The target was threonine--tRNA ligase from Eumetazoa, possibly a single domain of it.

Target sequence: MIHRAILGSVERMLAILAENYAGKWPFWLSPFQVMVIPTGASTEDYAKEVQRIIHEHGFMVDVDTDQGTTFSKKIRKAQLAQYNFILVVGDREKQNSTVNIRTRDSKQHGERSLTELVSRLSELCESRVRNAEEVF

Starting nanobody, numbered sequentially rather than by an antibody scheme: QVQLQESGGGLVQAGGSLRLSCAASGSINSNPVMGWYRQAPGKQREFVAISSRSLPTLAGSVKGRFTISRDNAKNTVYLQMNSLEPEDTAVYYCNVVQRGETYWGQGTQVTVSA

This is the structural model for those sequences.
Amino acid sequence: MIHRAILGSVERMLAILAENYAGKWPFWLSPFQVMVIPTGASTEDYAKEVQRIIHEHGFMVDVDTDQGTTFSKKIRKAQLAQYNFILVVGDREKQNSTVNIRTRDSKQHGERSLTELVSRLSELCESRVRNAEEVF
Amino acid sequence: QVQLQESGGGLVQAGGSLRLSCAASGSINSNPVMGWYRQAPGKQREFVAISSRSLPTLAGSVKGRFTISRDNAKNTVYLQMNSLEPEDTAVYYCNVVQRGETYWGQGTQVTVSA
């Protein structure tokens, strides 16, 4: 005889949402909204600064400064983990106080100032769009 | 159409204070994201501060010395700069971003003498 466990209301809702989205959460619901990735050691301090700025504006954001992985591996790892937006910061972005924006689906939206980034991410959360990565 | 006007720049001795203002006019959303940037001679424009509906954010290099505040009734953001250092010498620019468009002010000069 096989019995299925009955989940509590919160756990059942989370399981339904996770199954419905197949782990690809819409941005406004995502526990993995933003990942910041430096291109090398010289931009790690800026990447941490960007992570702090975005975190202070209320977004779920991480930074990957792992010394044991290449830049390409960091990108692939963040995409597999389903981070909605991946912010690449190299020397150019550090000098210009900008980020270069990619998505979990490998779309590229180009370089944006920190003000532009915060403004657009806020709009995408408030509007609760399902396709934030496409319409950024 | 949005217009930005910065004011409050000037010459000040190291250790002194200045308060910059950025007034936005025209077709302004109720809670636009506004920022401060600065450009020192021979350098690129760098981030100083962002004001949004949530918490304000300051660049690490000025945190603890600068504060940013906002008067939504006047669509004005303020940058209070304390304990100024010669390295803070720059043209300070305000921007606002709304509906996918970015607007910049003309800048205001801040000069900090030793």

All structures and changes in binding described here were computed, not measured.

## Round 1: T57D

The T57D variant was compared with the starting design, and its predicted binding was far worse. In the binder's CDR2, T57 had rested against target I53 and H57 and hydrogen-bonded to E56 and H57. Aspartate kept the I53 contact and formed a salt bridge with target R52, but lost the hydrogen bonds and brought a negative charge close to E56. Those costs probably outweighed the new bridge.

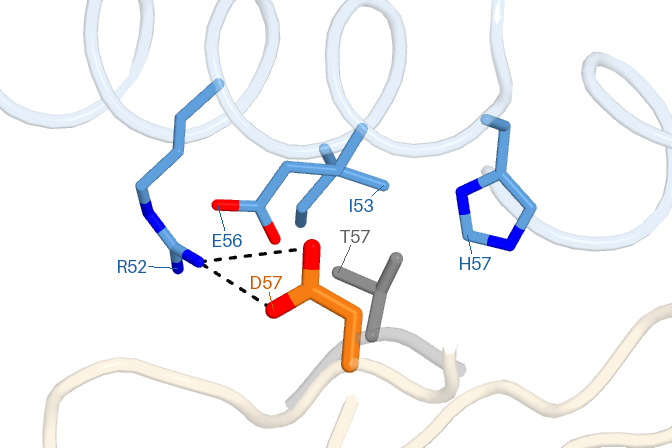
T57D with target R52, I53, E56 and H57, showing the old side chain in gray, the new one in orange and target residues in blue. In every panel, a dashed line is a polar contact in that particular model; the discussion ignores those that don't recur across predictions.

## Round 2: L55R

Against the starting design, L55R was predicted to make the nanobody a better binder. Leucine and arginine at this CDR2 position both only grazed target E56 and H57, so direct contacts did not explain the gain. A polar side chain may have suited this edge of the interface better than a hydrophobic one. The variant became the current lead.

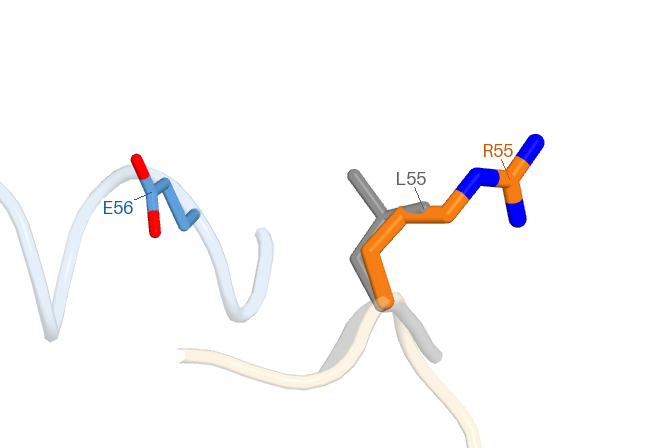
L55R beside target E56.

## Round 3: V33A

In the current lead, V33A reduced predicted binding. V33, in CDR1, had lain against T115, V118 and S119 on a target helix, whereas alanine reached only S119. Binder T57 also lost its packing against target H57. Removing valine's methyl groups probably left the helix less well covered.

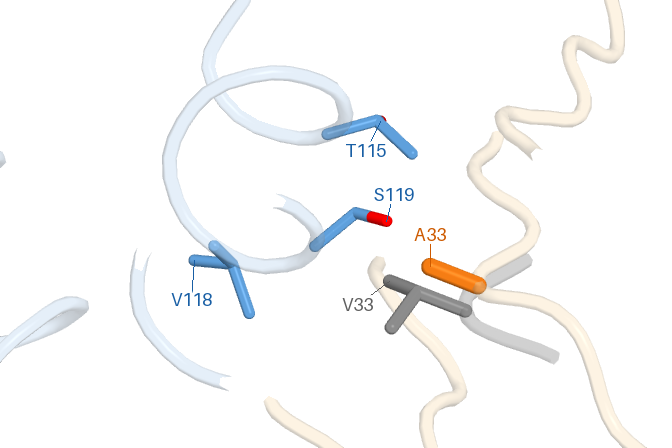
V33A with target T115, V118 and S119.

## Round 4: R55K

When the R55K variant was set against the current lead, its computed binding was about equivalent. Lysine kept the positive charge and, like arginine, just brushed target E56 and H57. Arginine's guanidinium group thus seemed to offer nothing special, though R55 was retained.

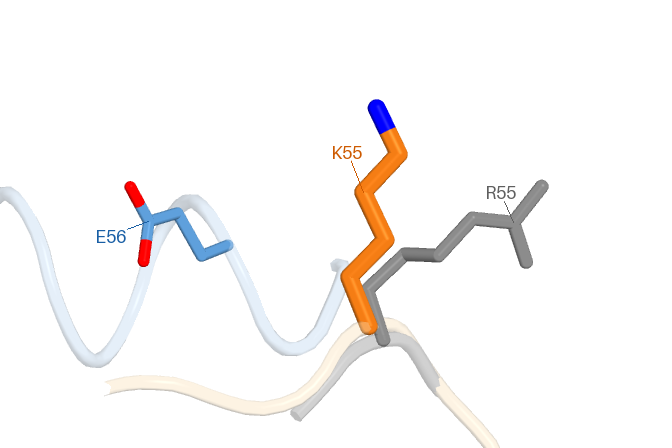
R55K beside target E56.

## Round 5: T102N

Relative to the current lead, T102N was predicted to give a better binder. In CDR3, asparagine preserved threonine's hydrogen bond to target E116 and also settled against that residue, perhaps because its amide reached farther. Elsewhere, binder I50 shifted from target L114 to V118, and binder S54 lost its contacts with target H57, so the source of the gain was uncertain. T102N was carried forward with L55R.

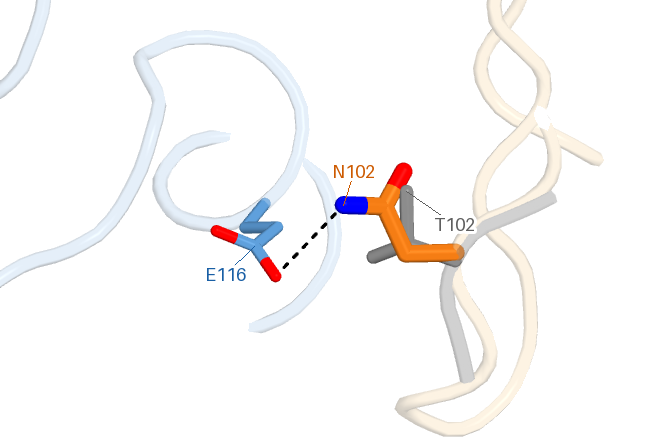
T102N beside target E116.

## Round 6: L58Y

The L58Y substitution weakened modelled binding. This CDR2 residue hydrogen-bonded to target R52 through its backbone both before and after, and the aromatic ring added no contact. Binder S54 regained target H57 and binder I50 returned from target V118 to L114, but binder T57 lost its hydrogen bond to target E56. The penalty may therefore have been indirect.

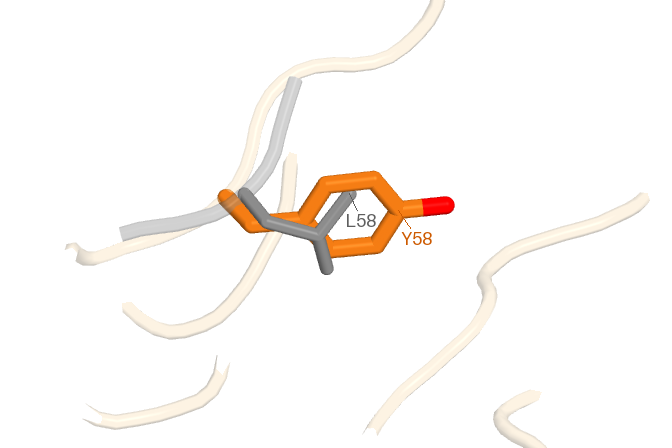
L58Y, with no target residue near enough to be drawn.

## Round 7: V97I

The V97I variant was assessed against the current lead, and its predicted binding was much the same. Either side chain at this CDR3 position met target T115, E116 and S119. Binder I50 traded target V118 for L114, and binder N102 lost its packing against target E116. The extra carbon appeared tolerated but unhelpful, and valine stayed.

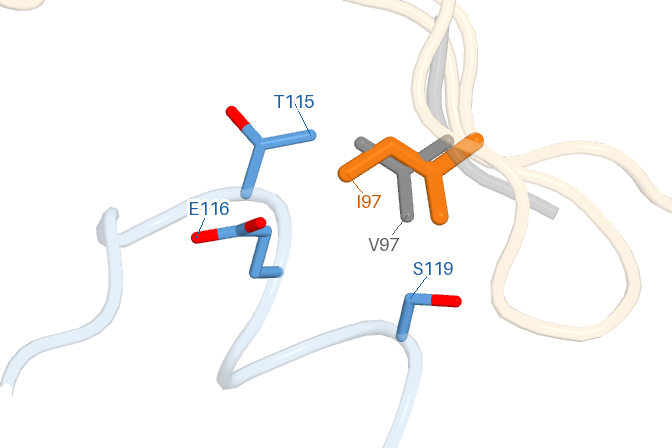
V97I with target T115, E116 and S119.

## Round 8: T57W

Against the current lead, T57W was predicted to leave a far poorer binder. Tryptophan lay across target R52, I53 and E56 but gave up threonine's hydrogen bonds to E56 and H57. The backbone bond from binder L58 to target R52 also disappeared, as did the salt bridge from binder K63 to target E56. The bulky ring probably displaced its neighbors.

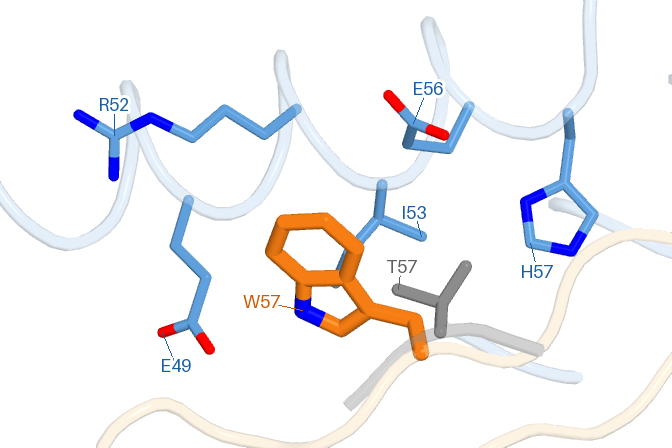
T57W with target E49, R52, I53, E56 and H57.

## Round 9: V33L

In this nanobody, V33L sharply reduced predicted binding. In the current lead's model, V33 touched target T115 and S119; leucine kept both and added V118. The contacts alone did not account for the drop, although leucine's longer, differently branched side chain may have fitted the helix awkwardly.

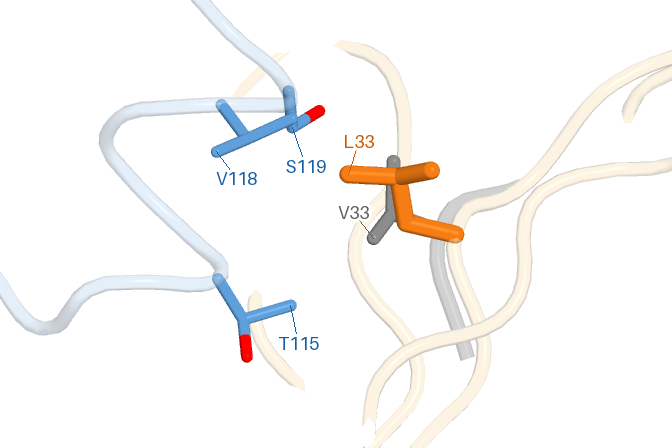
V33L with target T115, V118 and S119.

## Round 10: V97T

The V97T variant was compared with the current lead, and its computed binding was worse. Threonine, close to valine in shape, still met target T115, E116 and S119, though binder I50 lost contact with T115. Replacing a methyl with a hydroxyl probably buried a polar group without a compensating hydrogen bond.

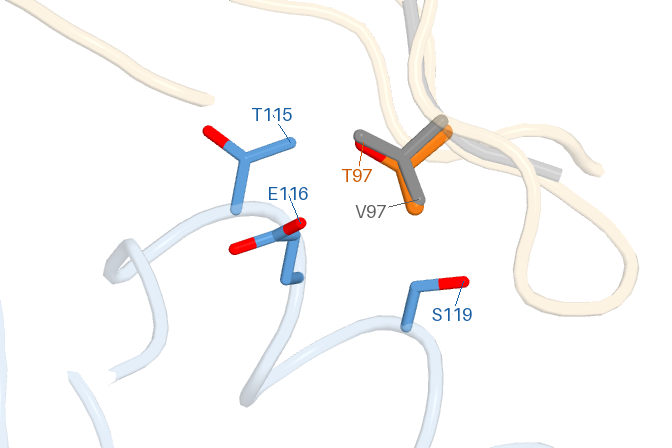
V97T with target T115, E116 and S119.

## Round 11: V33E

Relative to the current lead, V33E was expected to give a poorer binder. Glutamate kept valine's contact with target S119 but lost T115, while binder I50 gained target L114. The carboxylate found no salt bridge or hydrogen bond, so the cost of drawing it out of water probably went unrepaid.

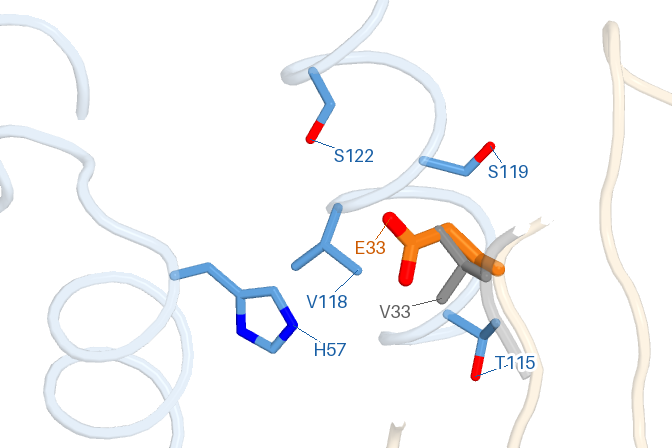
V33E with target H57, T115, V118, S119 and S122.

## Round 12: R55H

The R55H substitution did not appreciably alter predicted binding. R55 by now leaned against target H57, and histidine did likewise. Because histidine is mostly uncharged at neutral pH, the result suggested that polarity mattered more here than positive charge. Arginine was kept.

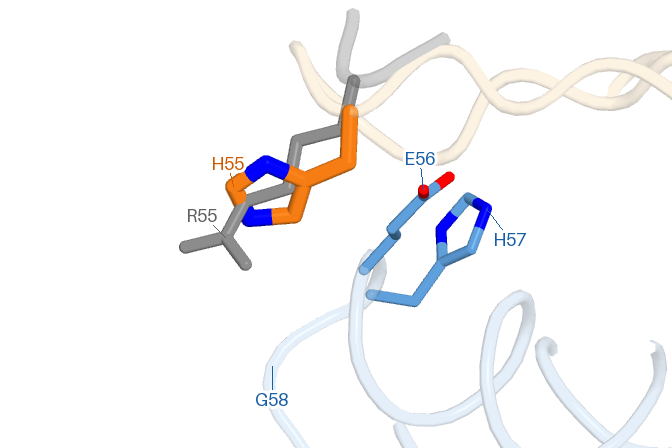
R55H with target E56, H57 and G58.

## Round 13: V33I

When the V33I variant was set against the current lead, its modelled binding was worse. Isoleucine shared valine's β-branching and touched the same target residues, T115 and S119, so the contacts offered no explanation. Together with V33L, the result suggested little room for an additional carbon.

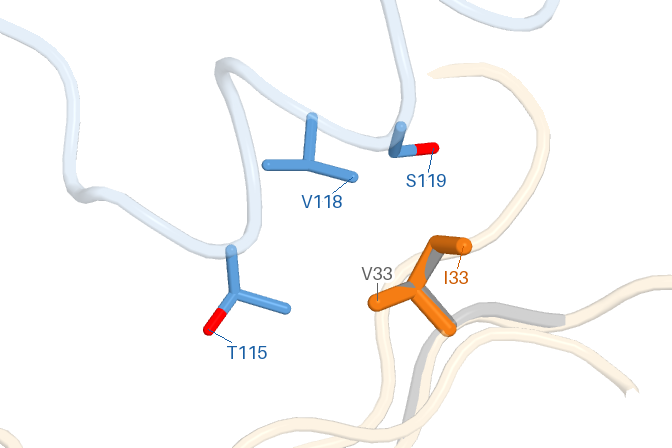
V33I with target T115, V118 and S119.

## Round 14: V33A

Repeated in a lead that now carried T102N, V33A was again predicted to leave a poorer binder. Alanine retained target S119 but no longer reached T115. With smaller, larger and charged replacements all disfavored, valine appeared to match this site closely.

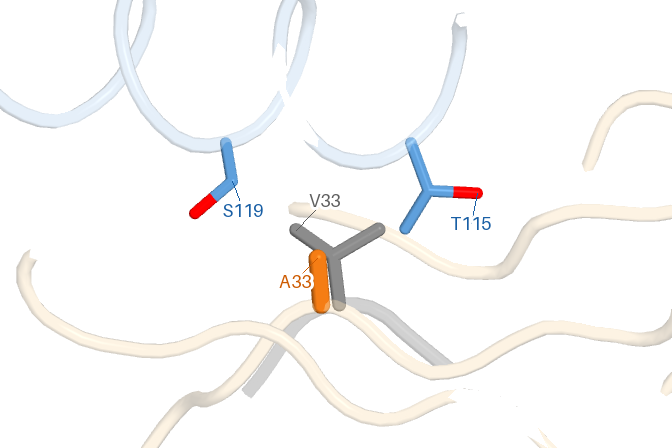
V33A with target T115 and S119.

## Round 15: T57S

In the current lead, T57S boosted predicted binding. Like threonine, serine sat against target I53 and H57 and hydrogen-bonded to E56 and H57. The unchanged contacts left the gain unexplained, but shedding the methyl group may have let the hydroxyl adopt a better geometry. T57S was carried forward.

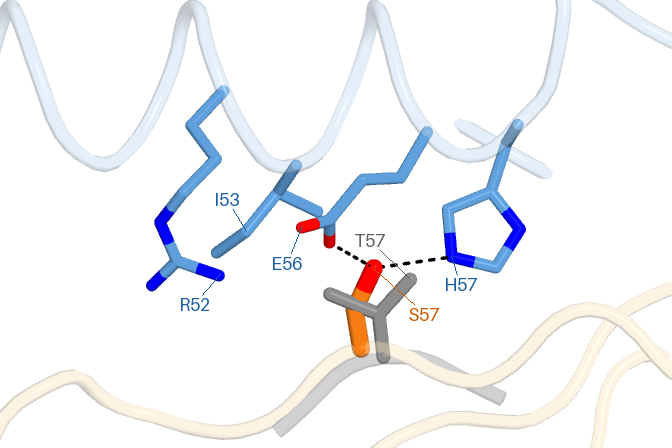
T57S with target R52, I53, E56 and H57.

## Round 16: I50P

The I50P variant was assessed against the current lead, and its predicted binding was far worse. I50, in CDR2, had spanned two target helices, touching H57 on one and T115 and V118 on the other. With proline, the nanobody could not be placed reliably on the target. Proline lacks a backbone NH and restricts the chain, so it may have distorted the local fold as well as removing hydrophobic contact. I50 was retained.

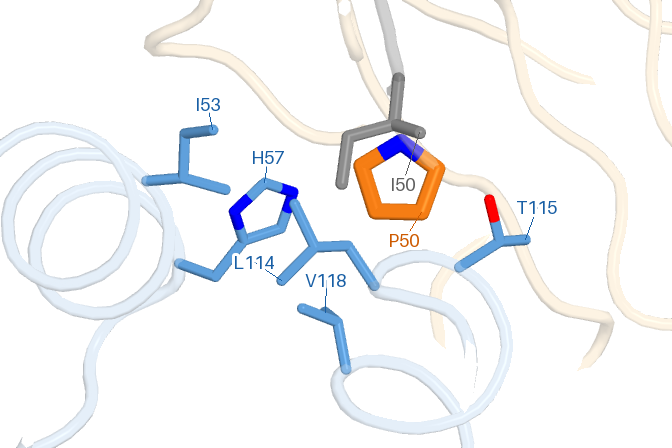
I50P with target I53, H57, L114, T115 and V118.

## The resulting design

The best design was L55R+T57S+T102N, predicted to bind far better than the starting nanobody, with a confidently modelled interface.

Final sequence: QVQLQESGGGLVQAGGSLRLSCAASGSINSNPVMGWYRQAPGKQREFVAISSRSRPSLAGSVKGRFTISRDNAKNTVYLQMNSLEPEDTAVYYCNVVQRGENYWGQGTQVTVSA

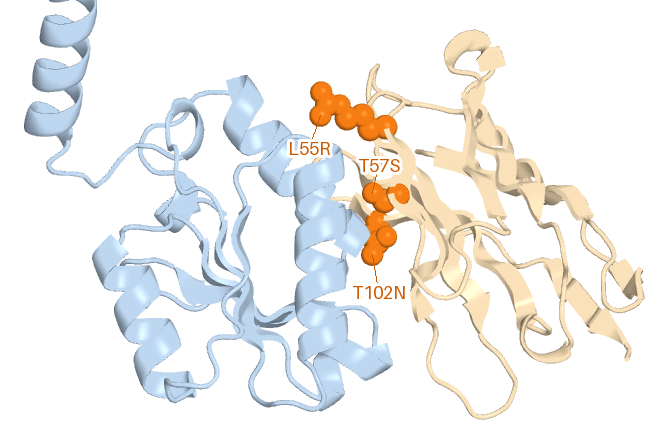
The whole final complex, with the target in pale blue, the binder in pale orange and the side chains of L55R+T57S+T102N as orange spheres.

The predictions favored a binder that covered two target helices with closely fitting side chains. Facing target I53, E56 and H57, binder position 57 did best with a small hydroxyl residue, serine ahead of threonine. At the more peripheral position 55, arginine was preferred to leucine, and lysine or histidine served about as well. Facing target T115 to S119, the models favored valine at binder position 33, valine or isoleucine at 97, and asparagine over threonine at 102, with I50 lying between the helices.

Other modelled contacts were never tested by substitution. Among them, binder Y37 and N95 hydrogen-bonded to target T115, binder F47 covered target I53 and L114, and binder R53 and K63 formed salt bridges with target E126 and E56, respectively.

In the binder, the predictions argued most strongly against aspartate or tryptophan at 57, leucine at 33 and proline at 50. They also disfavored alanine, glutamate or isoleucine at 33, threonine at 97 and tyrosine at 58.